Molecular recognition at the surface of a NifU domain protein

The target was a protein containing a NifU C-terminal domain, a family associated with iron-sulfur cluster assembly. Its largely helical site combined nonpolar side chains with scattered charges, and the binder was a helical miniprotein of 75 residues. All structures were computed, and every outcome reflects a model's assessment of the interface rather than an experiment.

Target sequence: MDVDMEESEGQRPNDDLEDKYRSQIEEIVRSEANRILEEKLDPLEVSRLNTLSLVSLFESDDPILIPALMARLGPVRAALESHGGSLVIARGEIELRNNGTPSLSLVIGLDGACISCGAAPGTLKGIQDDLLSDEEVDSIRFDSSMLEWFDDIQREFILKFGGVTFA

Starting binder: NKKKLKKLMKKYIKELMKRKDPELKKFFRKLLKKYGFIDSIDDVSDDELMEKLEKFVDKIIDKKNYGFVLMFLQL

Modelled complex:
């Protein structure tokens, strides 16, 4: 079939090996990240935070919202913790879905130490995906003020490979 | 387990280099120049680029910089 919609990465030769190695690396990174986080975090507290309603925390302006968001992060949290970084909320809103359940939409940023890390643009997709896995979360966008901290290489990564939206 | 991660990352990056993607190779060159692994973006062959990428991989894994690992996985 020579109608290739685009030189998309999914149709290139060796995609099976590329995907195989990617999956194997992801498993090792997940295992290593979990080991690091168990050293730094109390697993009972992380489990408790994961039971909390993000909508409720947001509505009550509860500072526990940031730890609760951090508790939803997978391997990307280990990267943030290595630089002492955390999430910040620029703004948010709650809307009722058609089925009557509330949903939370957030514009978030990274704390200063994380934002200036050269690898920070690579963490954004993981943060977005992990937070979107919570059933109460409808959208995650990143604070456009972050773009002022990125250099040309970081912006090139975001434009070419980023997979996230700024607001 | 660092040895296994390093080997897999190098195999993965070799597969990325096979894509025939000039923009990806340009990105790698810029990244390596920023972090001091090459002096000039234009004077580096693909073979030398791969050699320097392997050294970059060794360094980021030794320092447990998972942010860069995640960045490579998104390419």
């Amino acid at each position: 079939m020579d109608v290739d919609m685009e030189e998309s990465e999914g149709q290139r030769p060796n995609d099976d090996l590329e995907d195989k190695y990617r999956s194997q690396i992801e498993e090792i990174v997940r295992s290593e990240a979990n080991r690091i986080l168990e050293e730094k975090l109390d697993p009972l507290e992380v489990s408790r935070l994961n039971t909390l309603s993000l909508v409720s925390l947001f509505e009550s302006d509860d500072p526990i919202l940031i730890p609760a968001l951090m508790a939803r992060l997978g391997p990307v949290r280990a990267a943030l913790e290595s630089h002492g970084g955390s999430l910040v909320i620029a703004r948010g809103e709650i809307e009722l879905r058609n089925n009557g359940t509330p949903s939370l939409s957030l514009v978030i940023g990274l704390d200063g130490a994380c934002i200036s890390c050269g690898a920070a643009p690579g963490t954004l997709k993981g943060i977005q995906d992990d937070l979107l896995s919570d059933e109460e979360v409808d959208s995650i966008r990143f604070d456009s003020s972050m773009l002022e901290w990125f250099d040309d290489i970081q912006r090139e990564f975001i434009l070419k490979f980023g997979g996230v939206t700024f607001a | 387990n660092k040895k296994k991660l390093k080997k897999l990352m190098k195999k993965y990056i070799k597969e990325l280099m096979k894509r025939k993607d000039p923009e990806l190779k340009k990105f790698f060159r810029k990244l390596l120049k920023k972090y001091g692994f090459i002096d000039s973006i234009d004077d580096v062959s693909d073979d030398e680029l791969m050699e320097k990428l392997e050294k970059f991989v060794d360094k980021i894994i030794d320092k447990k910089n998972y942010g860069f690992v995640l960045m490579f996985l998104q390419l």

The binder's first helix lay along target residues 17 to 28, its second faced residues 151 to 160, and its fourth reached V76 and the region around G122. Each round was compared with the parent, the best design up to then.

The first round changed L to Y at position 8, M to I at 9 and L to Q at 75. L8 had touched target Q24 and I25, M9 target I25, and L75 target F157 and F161. The modelled interface deteriorated. Y8 added target Y21 and I28, and I9 kept I25, but Q75 only grazed the phenylalanines, and binder L73 lost its backbone hydrogen bond to target R22. A polar amide may have suited the aromatic patch poorly.

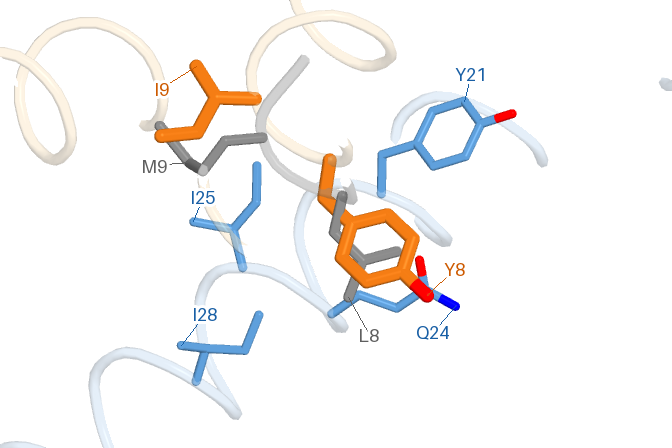
L to Y at 8 and M to I at 9 beside target Y21, Q24, I25 and I28, with old side chains gray, new ones orange and target residues blue. The close-ups each come from a single predicted structure, whose polar contacts are dashed; a bond that most other predictions lack is treated as absent in the text.

Round two substituted L to I at positions 16 and 24, and Y to Q at 35. L16 had rested against target E18, while L24 and Y35 had brushed target F161 and G118, respectively. Predicted affinity held level. I16 kept E18, I24 engaged F161 and Q35 made no lasting contact, suggesting that the tyrosine had contributed little.

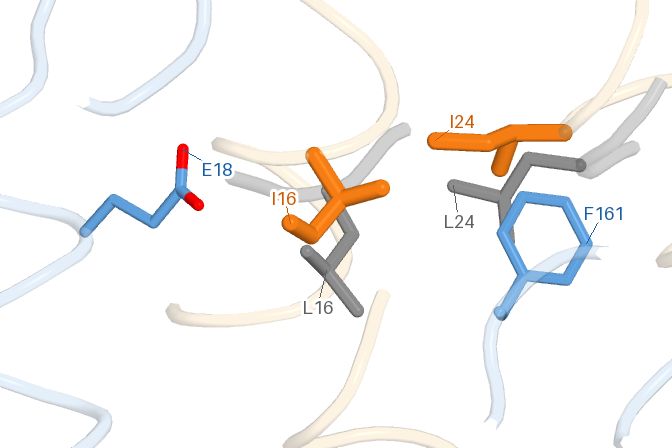
L to I at 16 and 24, with target E18 and F161.

Next came N to S at position 1, which had skimmed target E32, and L to V at 16, beside target E18. The variant matched the parent in silico. S1 had no stable contact, and the shorter V16 still reached E18.

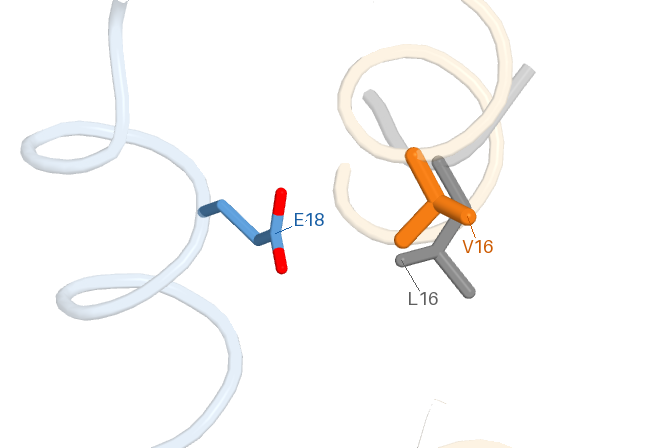
L to V at 16, with target E18.

Round four changed K to R at position 4, against target I28, and F to V at 68, against target G118 and A119. Predicted binding was essentially unchanged. R4 retained I28, V68 lost both partners, and binder L73 gained target E26. The ring at 68 appeared dispensable in this combination.

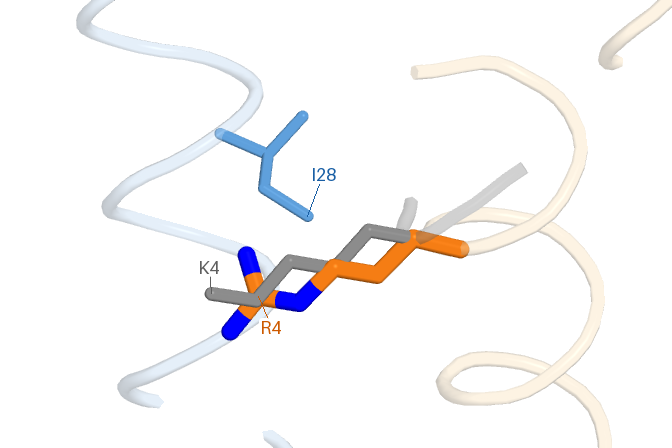
K to R at 4, with target I28.

In round five, L to V at position 16, by target E18, accompanied V to I at 69, which lightly touched target I25 and V29. The modelled interface was about as good as before. Both residues kept their contacts, I69 still only faintly.

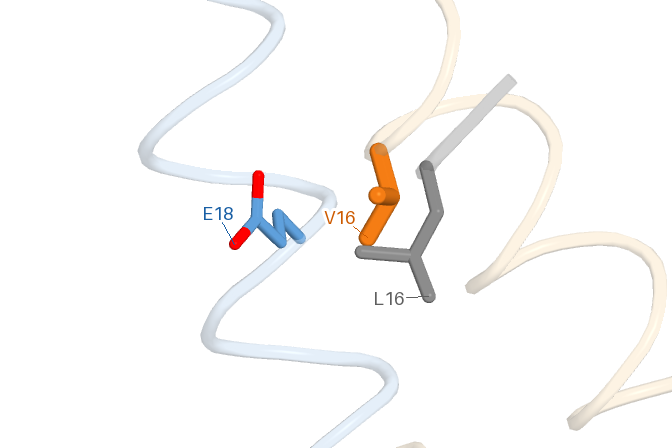
L to V at 16, shown beside target E18.

Round six combined L to K at position 8, facing target Q24 and I25, with M to I at 9, facing I25. Predicted affinity hardly moved. Both contacts of the leucine survived, K8 added a hydrogen bond to Q24, and I9 held I25. Tolerance of I9 here cast suspicion on the other substitutions of round one.

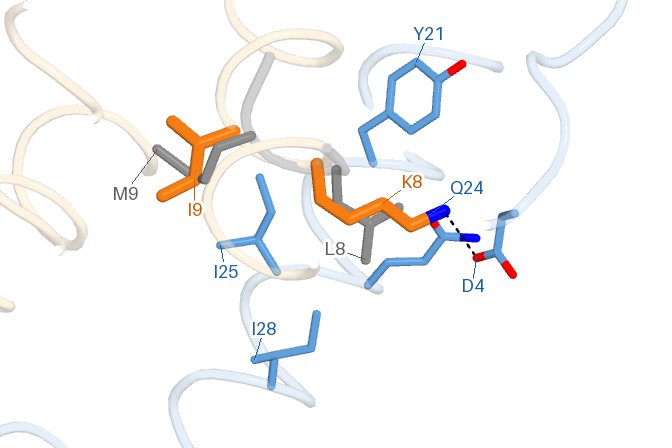
L to K at 8 and M to I at 9, with target Y21, Q24, I25 and I28.

Round seven introduced F to Y at position 27 and K to E at 34. F27 had lain against target I153, E156 and F157; K34 had touched I153 and formed a salt bridge with target D151. The pair was neutral in silico. Y27 kept its neighbours and added target F161, while E34 put a like charge near D151. The effects may have cancelled, or both been small.

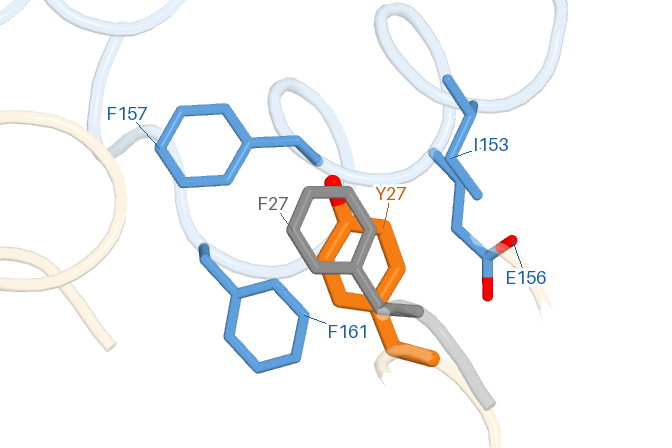
F to Y at 27, with target I153, E156, F157 and F161.

Round eight changed L to I at position 5, K to R at 30 and L to R at 31. L5 had contacted target I25 and I28. K30 had touched target I153 and paired with E156, while L31 grazed I153. Predicted affinity decreased. I5 kept its partners and R31 brushed target Q154, but R30 lost the salt bridge and binder F27 lost E156. Loosening around that glutamate was a plausible cause.

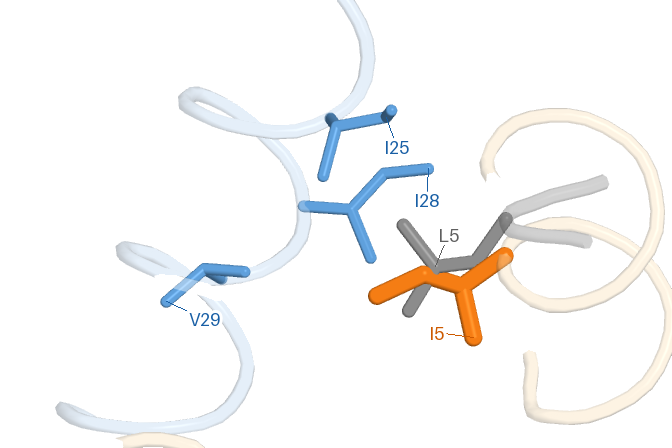
L to I at 5, with target I25, I28 and V29.

Round nine tried L to A at position 16, by target E18, and F to L at 27, against target I153, E156 and F157. This variant underperformed in silico. A16 scarcely reached E18, and L27 exchanged I153 for target F161. Since isoleucine and valine had been tolerated at 16, and tyrosine at 27, either smaller replacement may have covered too little surface.

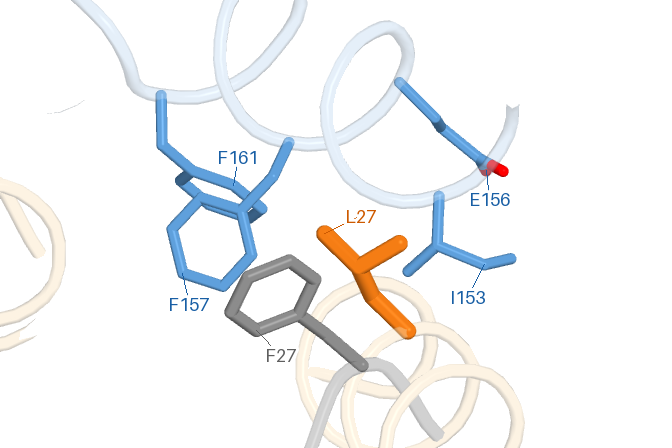
F to L at 27, with target I153, E156, F157 and F161.

Round ten substituted L to A at position 8, N to S at 65 and Y to L at 66. L8 had met target Q24 and I25, N65 had grazed target A119, and Y66 had leaned on target E32. The modelled interface improved, and this design became the parent. A8 retained I25, S65 still grazed A119, and L66 settled against target V29, A78 and A79. Binder L24 also engaged target F161. Leucine's move onto nonpolar surface offered a likely explanation, although no substitution was tested alone.

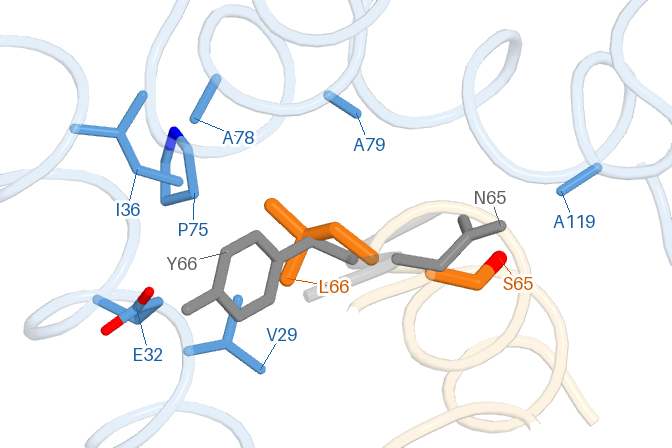
Y to L at 66 and N to S at 65, with target V29, E32, A78, A79 and A119.

Round eleven changed M to K at position 9, K to Y at 18 and L to R at 73. M9 had touched target I25, and K18 had skimmed target N14. L73 had contacted I25 and target R22, hydrogen bonding to the latter through its backbone. Predicted affinity decreased sharply. R73 gained a salt bridge to target E26, but K9 shifted to target Y21 and Y18 found no steady partner. Binder L5, K11 and Y12 also lost interactions. Placing charges around the nonpolar I25 may have unsettled the first helix.

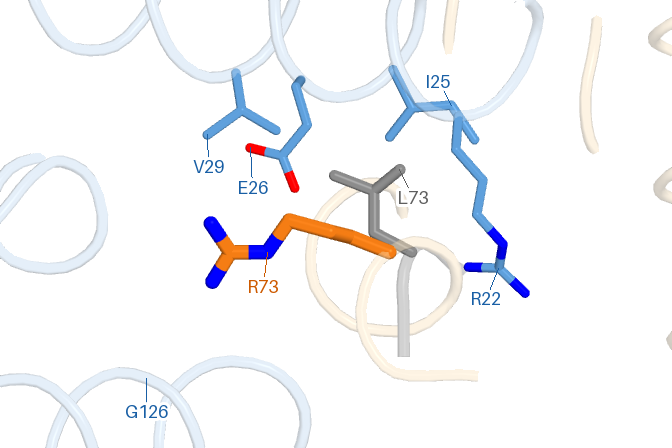
L to R at 73, with target R22, I25, E26 and V29.

Round twelve paired F to L at position 28, which had no stable target contact, with L to F at 70, which touched target V76. The variant outperformed the parent in silico and replaced it. L28 remained out of contact, whereas F70 spread across target V29, P75, V76, A79 and G122, while binder L66 gave up A78 and A79. The broad ring probably filled this nonpolar hollow better, though an indirect effect of L28 remained possible.

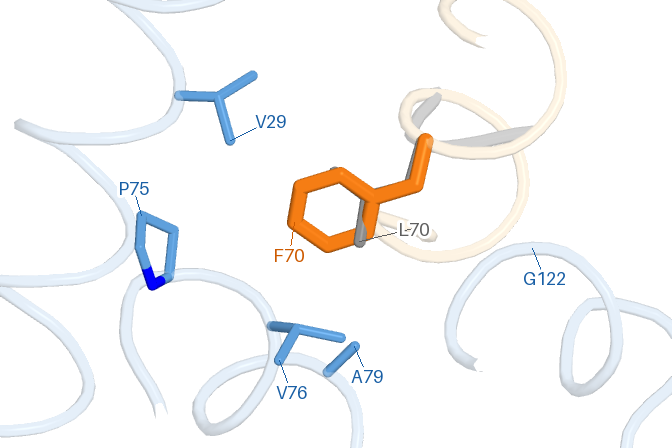
L to F at 70, with target V29, P75, V76, A79 and G122.

In round thirteen, the substitutions were M to L at position 9, on target I25, and E to I at 23, which had paired with target K160 while lying near E156. Predicted binding stayed much the same. L9 kept I25 and I23 lay against K160. Losing the salt bridge may have been offset by relief from the nearby like charge.

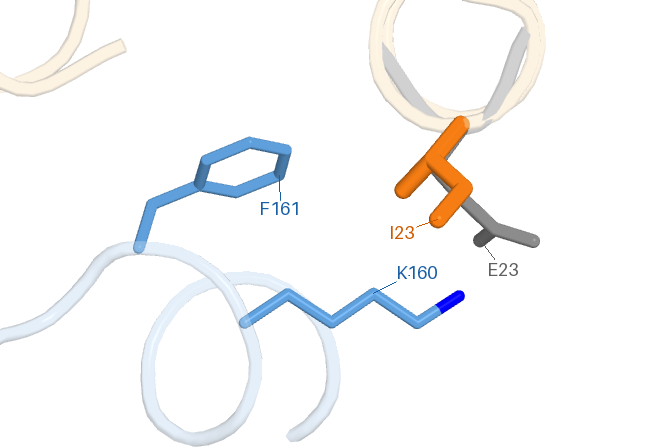
E to I at 23, with target K160 and F161.

Round fourteen changed F to L at position 27, K to F at 30 and L to A at 73. F27 had covered target I153, E156, F157 and F161. K30 had touched I153 and paired with E156, and L73 had lain against target R22 and I25. The modelled interface deteriorated greatly. L27 lost I153, F30 lost the salt bridge, and A73 made only a backbone hydrogen bond to R22. Weakening two regions together probably explained the large decline.

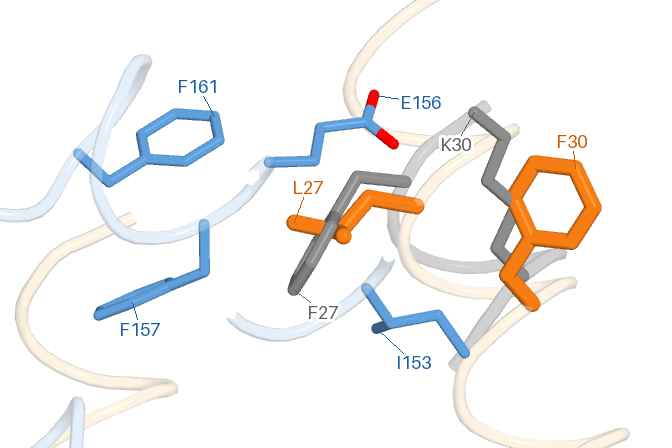
F to L at 27 and K to F at 30, with target I153, E156, F157 and F161.

Round fifteen brought E to K at position 23, the partner of target K160, and L to M at 24, which brushed target F161. The result was comparable to the parent in silico. K23 merely grazed F161, while M24 engaged it. Again the salt bridge at 23 seemed expendable.

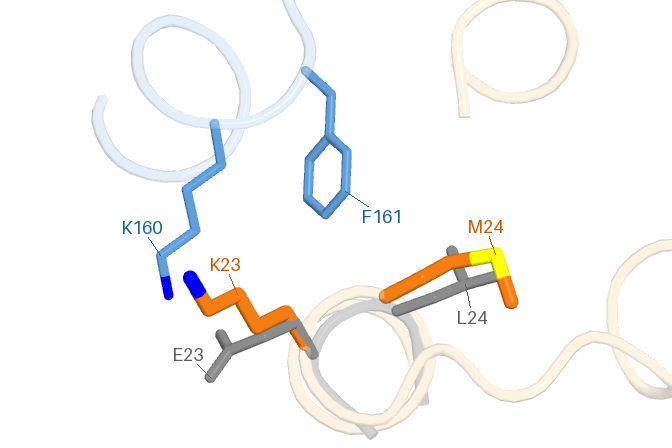
E to K at 23 and L to M at 24, with target K160 and F161.

Round sixteen changed A to V at position 8, lightly touching target Y21, Q24, I25 and I28, and F to L at 70, in the hollow around target V76. Together they were predicted to diminish binding. V8 contacted Y21 and I25, but L70 kept only V76, and binder L66 regained target A78 and A79. This mirrored round twelve and supported a role for the ring, although V8 may have contributed.

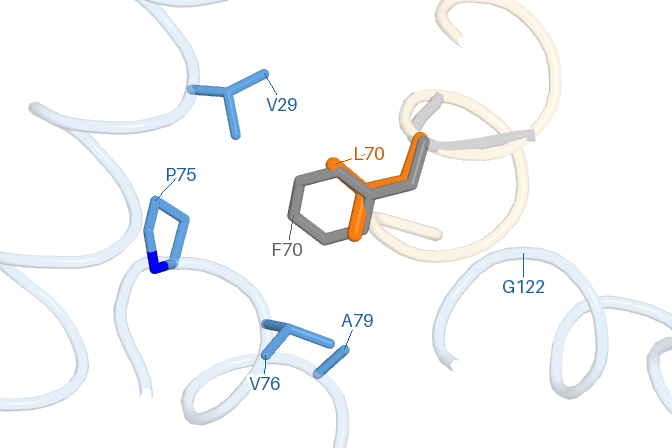
F to L at 70, with target V29, P75, V76, A79 and G122.

The best design came from round twelve and carried A8, L28, S65, L66 and F70. It far outperformed the starting binder in silico, and its interface was predicted with confidence.

Final binder: NKKKLKKAMKKYIKELMKRKDPELKKFLRKLLKKYGFIDSIDDVSDDELMEKLEKFVDKIIDKKSLGFVFMFLQL

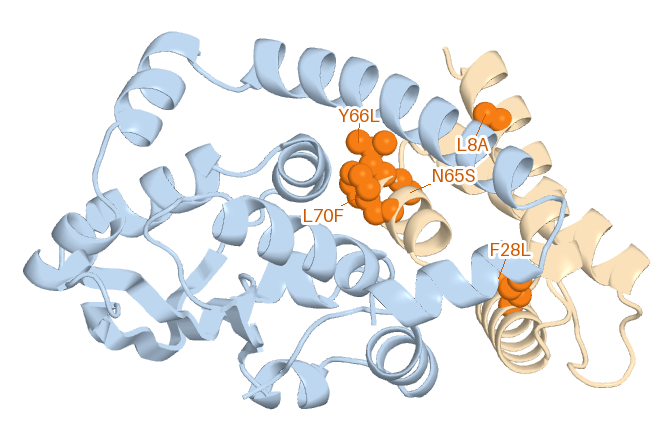
The final complex, with the target pale blue, the binder pale orange and side chains differing from the start as orange spheres.

The predictions favored an aromatic ring at binder position 70, over target V29, P75 and V76, and another at 27, between target I153 and F157. They also favored sizeable nonpolar residues at 9 and 73 around target I25, leucine at 75 against target F157 and F161, and lysine at 30 paired with target E156. A8 and L66 arrived together in a gain, and position 16 accepted leucine, isoleucine or valine. Binder Y12, E15, R19 and Q74 maintained contacts but were never varied. With the caveat that substitutions were always grouped, the models argued against shrinking 27, 70 or 73, replacing K30, or placing polar side chains at 9, 73 or 75, while the charges at 23 and 34 appeared negotiable.